Interviewer: The target is a bacterial DUF433 domain-containing protein: MGWEERITVDPKVMGGKPCIRGMRITVGTLLTLLRHQTPEEILRDYPYLEPEDIDAALAYAAHLADQEVRA

The starting design is a 92-residue minibinder: MDADYIPKKEREEIIKKLAEIAKNFKNSFKELRKQGKSKKEALEELKDKLERIELAFLAIAVYLREKYDKVSDKEIAEIFKDPEKKINDIVN

Predicted starting complex, target first:
């Protein structure tokens, strides 16, 4: 399952920043939380997030890394 | 081996990937300056690319922390030190 089902880019939401399932939480915010907390801690503190959202955010950013290597 | 520490080969591959990303950003900046754009104009045009790079670096750091049980935040920061410096020298 790829990130496309869970990562949304909509100019009307957070200025077009990539977000989780259209919610006002960006991929950048979620990855920043993951620097300091485990997935389990995050899911406990943010019950509207799902484990698959974390996987999707990481997969999306890995895709970006591959694009930037090739650019 | 795979569970505890970053294998030397994977560490070198990640450093190479990060270096290539920083090099491509630098080349993009140089091309805009060659076209006559000021530093500020060039960086404004690259702002979305810089944001994507920051997300990519962050994701790789998180990946390493999650995959390898005995890797410290300091060790991860050392992996990013040189490519972050190269980008910061351009941006600042």
């Amino acid at each position: 399952m790829g990130w496309e089902e869970r990562i949304t880019v909509d100019p009307k939401v957070m200025g077009g920043k990539p977000c989780i399932r259209g919610m006002r939480i960006t991929v950048g915010t979620l990855l920043t939380l993951l620097r300091h907390q485990t997935p389990e801690e995050i899911l406990r503190d943010y019950p509207y997030l799902e484990p698959e959202d974390i996987d999707a955010a990481l997969a999306y950013a890995a895709h970006l890394a591959d694009q930037e290597v090739r650019a | 081996m795979d569970a505890d520490y970053i294998p030397k080969k994977e560490r070198e591959e990640i450093i190479k990937k990060l270096a290539e990303i920083a090099k491509n950003f630098k080349n993009s900046f140089k091309e805009l300056r060659k076209q006559g754009k000021s530093k500020k104009e060039a960086l404004e045009e690259l702002k979305d690319k810089l944001e994507r790079i920051e997300l990519a670096f962050l994701a790789i750091a998180v990946y390493l922390r999650e995959k390898y049980d005995k890797v410290s935040d300091k060790e991860i920061a050392e992996i990013f030190k040189d490519p972050e410096k190269k980008i910061n020298d351009i941006v600042n």

How does it sit on the target?

Designer: It uses two helices. On the first, Lys17 forms a salt bridge with target Asp66, while Glu20, Ile21 and Asn24 gather around target Val69. On the second, Lys49 and Arg52 pair with target Glu68, and Leu55, Ala56, Leu58, Ala59 and Val62 cover a largely hydrophobic target surface that includes Leu31, Ala61 and Leu64. All structures and effects here are computed predictions, not measurements.

Interviewer: What does Lys49Arg do in the binder's second helix?

Designer: It is predicted to stabilize the complex and becomes the baseline. Arginine lies against target Glu68 and forms a salt bridge, just as lysine does, so the contacts don't explain the gain.

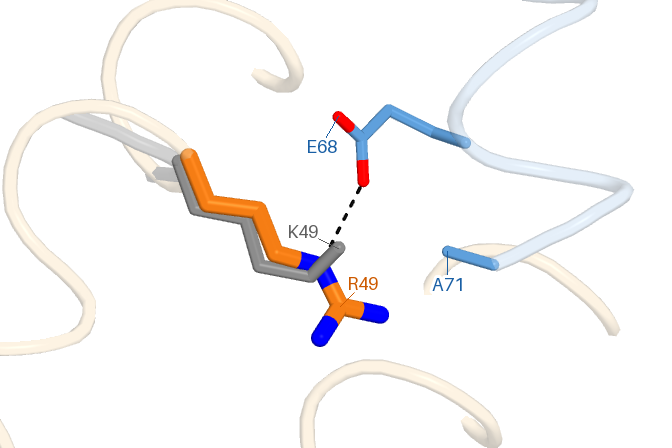
Lys49Arg near target Glu68 and Ala71, with the old side chain gray, the new one orange and target residues blue. The close-ups each come from a single predicted structure, whose polar contacts are dashed; only those that persist from model to model count as bonds in the text.

Interviewer: And Ala59Val, farther along that helix?

Designer: The modelled interaction gets much weaker, so alanine stays. Alanine rests on target Ala61, and valine reaches target Leu58 as well. Despite that added contact, a branched side chain may be too bulky here.

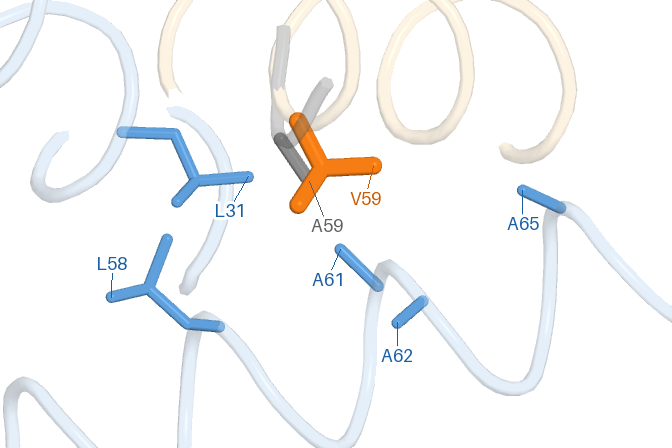
Ala59Val beside target Leu31, Leu58, Ala61, Ala62 and Ala65.

Interviewer: What about Arg52Val?

Designer: It is predicted to destabilize the complex severely and is dropped. Arginine touches target Leu64 and pairs with Glu68, whereas the valine candidate cannot be placed reliably. The cause could be the lost charge, or valine's branched shape, which suits helices poorly.

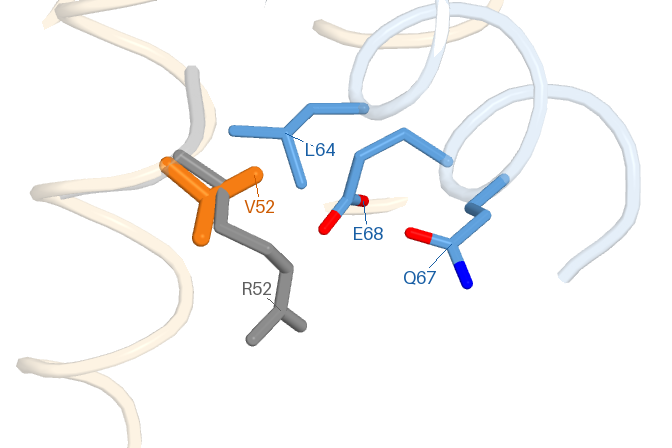
Arg52Val with target Leu64, Gln67 and Glu68.

Interviewer: How does Ala59Gly fare?

Designer: It is predicted to improve binding greatly and joins Arg49 in the baseline. Where alanine presses on target Ala61, glycine only grazes that residue, Leu31 and Leu58. Elsewhere, binder Ala56 gains contact with target Leu64, and binder Ile21 with target Ala65. Removing the methyl group probably lets the helices settle closer.

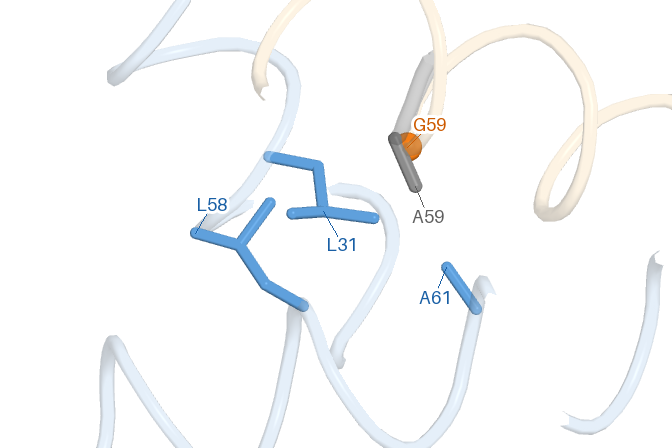
Ala59Gly facing target Leu31, Leu58 and Ala61.

Interviewer: What happens with Gly59Gln?

Designer: The modelled interaction becomes far weaker, and glycine stays. Glutamine finds no stable partner in place of glycine's light contacts. The binder shifts, and its Ile21 and Ala56 lose the packing they just gained, suggesting that a long polar side chain doesn't fit.

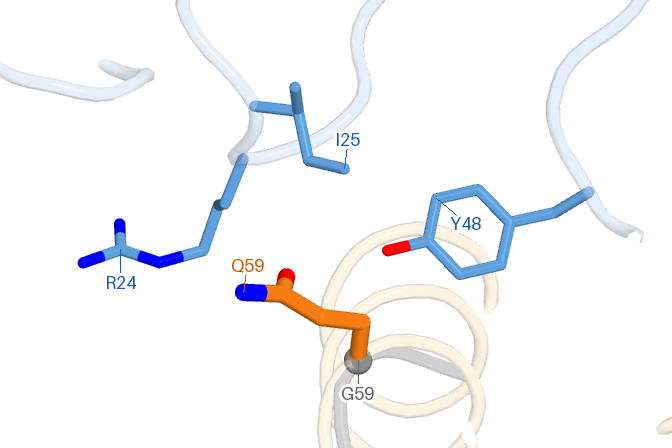
Gly59Gln with target Arg24, Ile25 and Tyr48, the old binder overlaid on the new pose.

Interviewer: And going back to lysine with Arg49Lys?

Designer: Predicted binding is about the same, so the baseline keeps arginine. Lysine retains the salt bridge to target Glu68 but not the packing against it. Arginine's earlier advantage doesn't show with Gly59 present, so it may depend on the surrounding sequence.

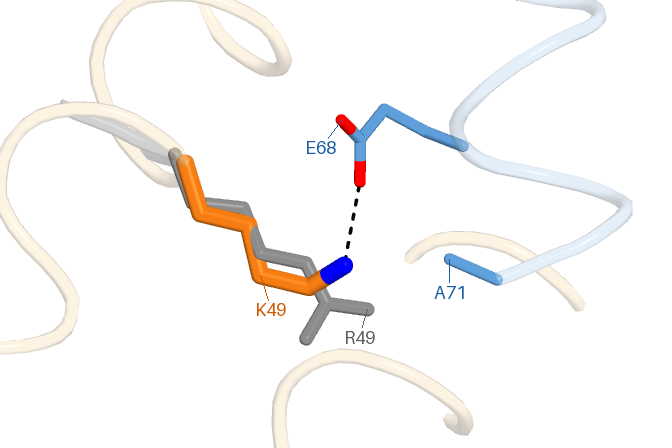
Arg49Lys near target Glu68 and Ala71.

Interviewer: What does Glu51Asp do?

Designer: It leaves the modelled interaction essentially unchanged and isn't adopted. The shorter acid loses the salt bridge to target Lys17, and binder Leu55 comes away from target Val27. Neither contact seems to contribute much.

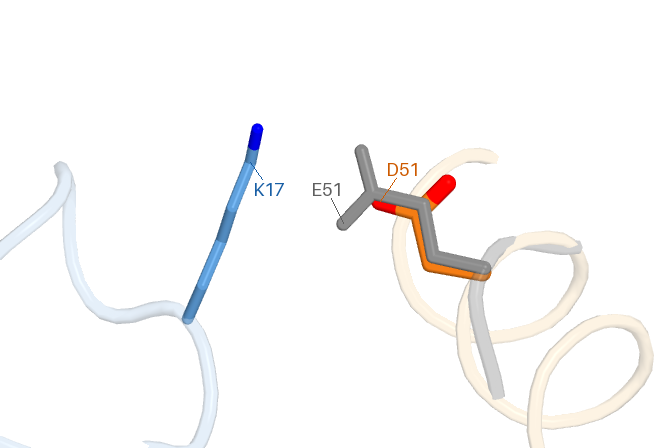
Glu51Asp beside target Lys17.

Interviewer: How about Arg52Ala?

Designer: The complex is predicted to be about as stable, and arginine remains. Alanine still touches target Leu64 but gives up the Glu68 salt bridge. That makes shape a likelier explanation than charge for valine's result, although that candidate has Ala59, so the comparison is imperfect.

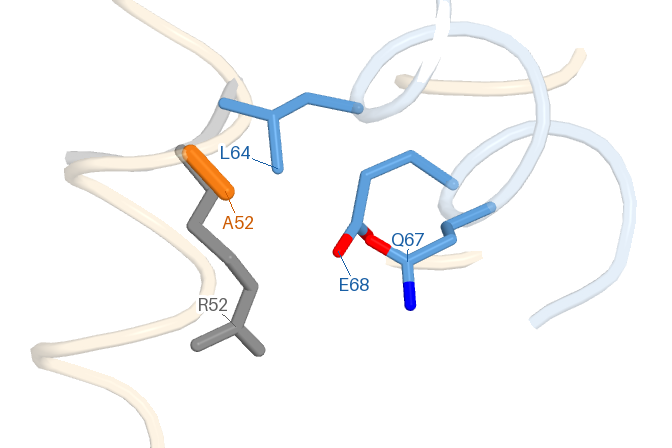
Arg52Ala with target Leu64, Gln67 and Glu68.

Interviewer: What comes of Gly59Leu?

Designer: It is predicted to impair binding severely and is set aside. Glycine sits lightly against target Leu31, Leu58 and Ala61, but with leucine no dependable arrangement emerges. Matching a hydrophobic surface apparently doesn't help when there is no room.

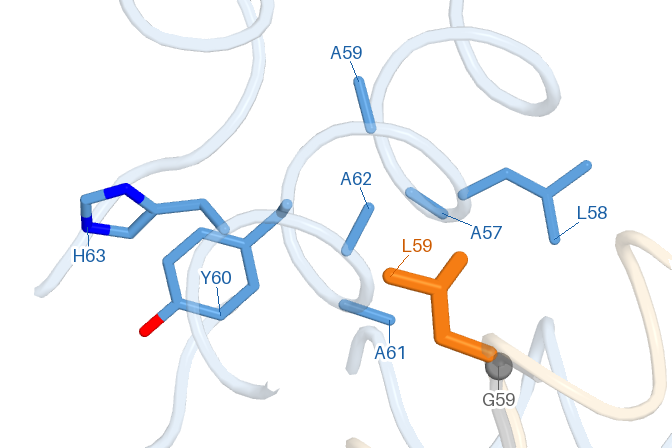
Gly59Leu overlaid on the baseline pose, with target residues Ala57 through His63.

Interviewer: And Leu55Arg, one helical turn away?

Designer: The modelled interaction gets far weaker, so leucine is kept. Leucine lies against target Val27 and Leu64, while the arginine candidate's position is uncertain. A plausible reason is the cost of pulling a charged group out of water and into a nonpolar patch.

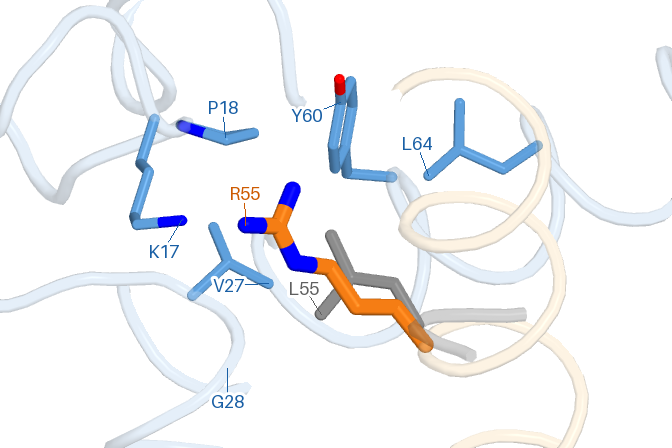
Leu55Arg overlaid on the baseline pose, with target Lys17, Pro18, Val27, Gly28, Tyr60 and Leu64.

Interviewer: What about an aromatic ring, with Gly59Phe?

Designer: It is predicted to destabilize the complex greatly, and glycine stays. The ring does pack against target Leu58, Ala61 and Ala62. However, binder Lys17 loses its salt bridge to target Asp66, and binder Glu20 and Ile21 lose target Val69 and Ala65, respectively. The ring seems to act as a wedge, gaining local contact at the first helix's expense.

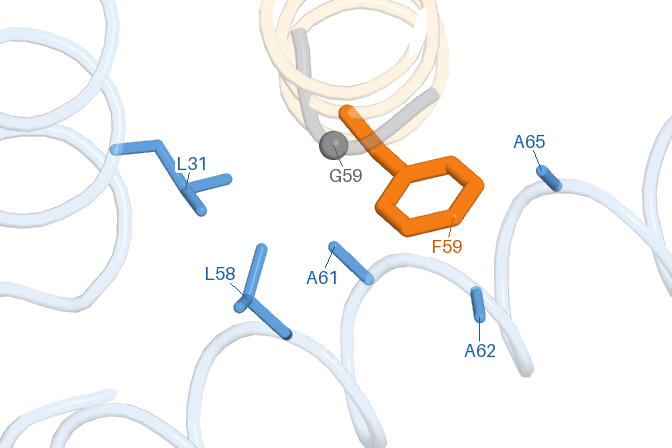
Gly59Phe among target Leu31, Leu58, Ala61, Ala62 and Ala65.

Interviewer: On the binder's first helix, what does Glu20Ile do?

Designer: Predicted binding hardly moves, and the mutation isn't carried forward. Both side chains touch target Val69. Glutamate's carbon stem may already supply what that contact needs.

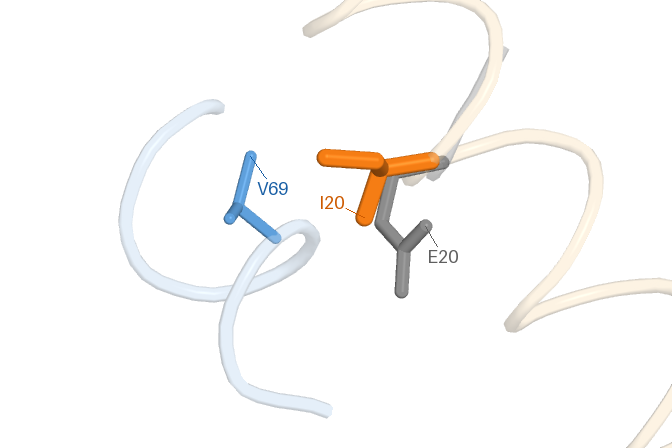
Glu20Ile next to target Val69.

Interviewer: And Glu66Leu, toward the end of the second helix?

Designer: The modelled interaction gets stronger, making this candidate the baseline. Glutamate only skims target Leu34, Pro39 and Leu58. Leucine settles against Pro39, and binder Leu55 gains contact with target Tyr60. These nonpolar surroundings probably suit a hydrocarbon side chain better than an acid.

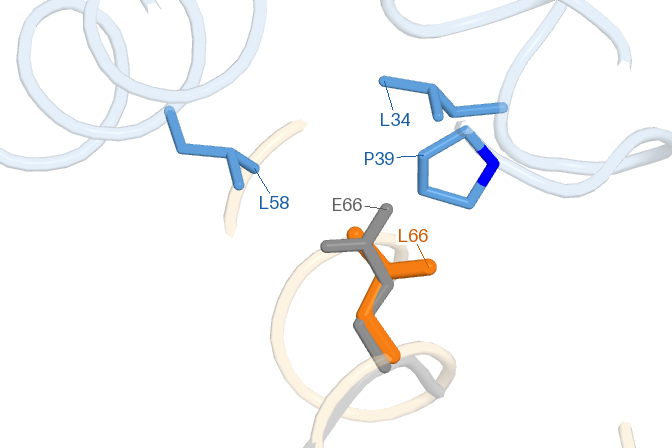
Glu66Leu near target Leu34, Pro39 and Leu58.

Interviewer: How does Asn24Phe fare on the first helix?

Designer: It is predicted to impair binding, so asparagine stays. Asparagine hydrogen-bonds to the backbone of target Glu68 and Val69 and touches Ala71. Phenylalanine's ring cannot make those bonds and simply leans on Val69, which appears not to compensate.

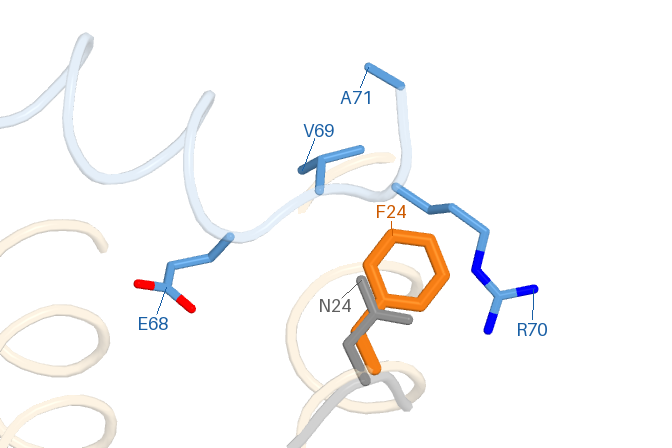
Asn24Phe with target Glu68, Val69, Arg70 and Ala71.

Interviewer: What happens with Arg52Lys?

Designer: The modelled interaction holds steady, and the baseline is unchanged. Lysine keeps the contact with target Leu64 but, despite its charge, loses the Glu68 salt bridge. As with alanine, that bridge looks dispensable, perhaps because binder Arg49 also pairs with this glutamate.

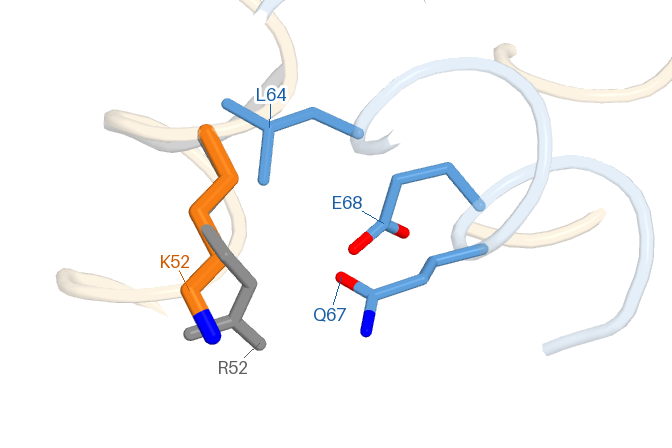
Arg52Lys beside target Leu64, Gln67 and Glu68.

Interviewer: And Ala61Trp in the binder's second helix?

Designer: It makes no appreciable difference to predicted binding and isn't kept. Alanine hardly reaches target Arg35, whereas tryptophan lies against it, and binder Leu58 picks up target Thr32. The contacts don't reveal why the extra packing brings no benefit.

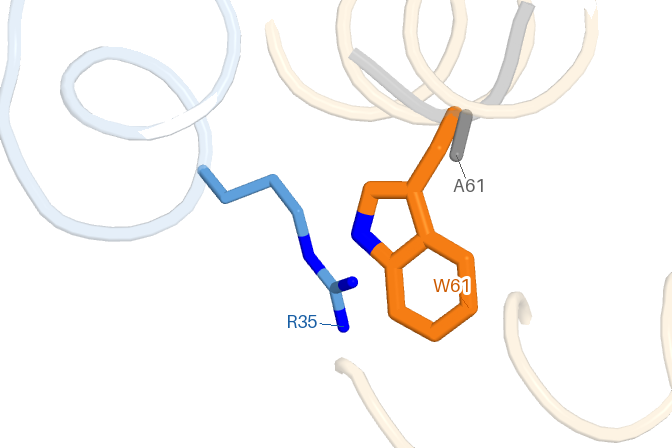
Ala61Trp next to target Arg35.

Interviewer: Which design comes out best overall?

Designer: The one carrying Lys49Arg/Ala59Gly/Glu66Leu, which is predicted to bind far better than the start, with a confidently modelled interface. Its sequence is: MDADYIPKKEREEIIKKLAEIAKNFKNSFKELRKQGKSKKEALEELKDRLERIELAFLGIAVYLRLKYDKVSDKEIAEIFKDPEKKINDIVN

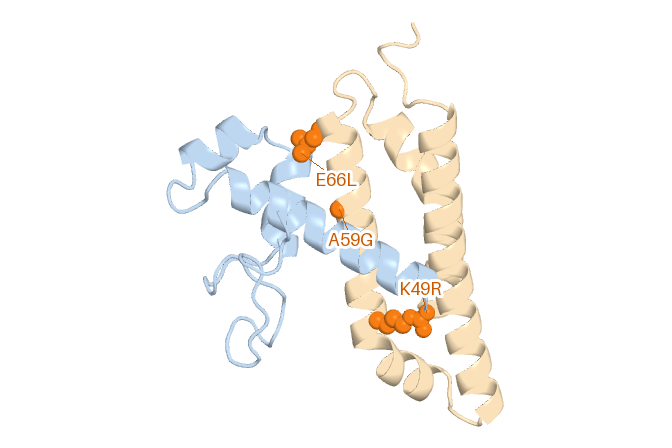
The whole final complex, with the target pale blue, the binder pale orange and the side chains that differ from the start as orange spheres.

Interviewer: So what does this target want from a binder?

Designer: The predictions favor a close-fitting, mostly nonpolar second helix. Binder position 59 does best as glycine, opposite target Ala61. Even alanine is costly there, and valine, glutamine, leucine and phenylalanine should be avoided. Leucine is favored over arginine at 55, against target Val27, Tyr60 and Leu64, and over glutamate at 66, against target Pro39. Binder Ile21, Ala56, Leu58 and Val62 add further packing, though no candidate varies them.

Among polar contacts, the predictions favor binder Asn24 for its hydrogen bonds to the target backbone, so avoid phenylalanine there. Binder position 49 pairs with target Glu68 as either arginine or lysine. Position 52 accepts arginine, lysine or alanine against target Leu64, but valine is best avoided. Binder positions 20, 51 and 61 tolerate the mutations tried without gaining from them. Above all, keep bulk away from position 59, where the two proteins appear to need their closest approach.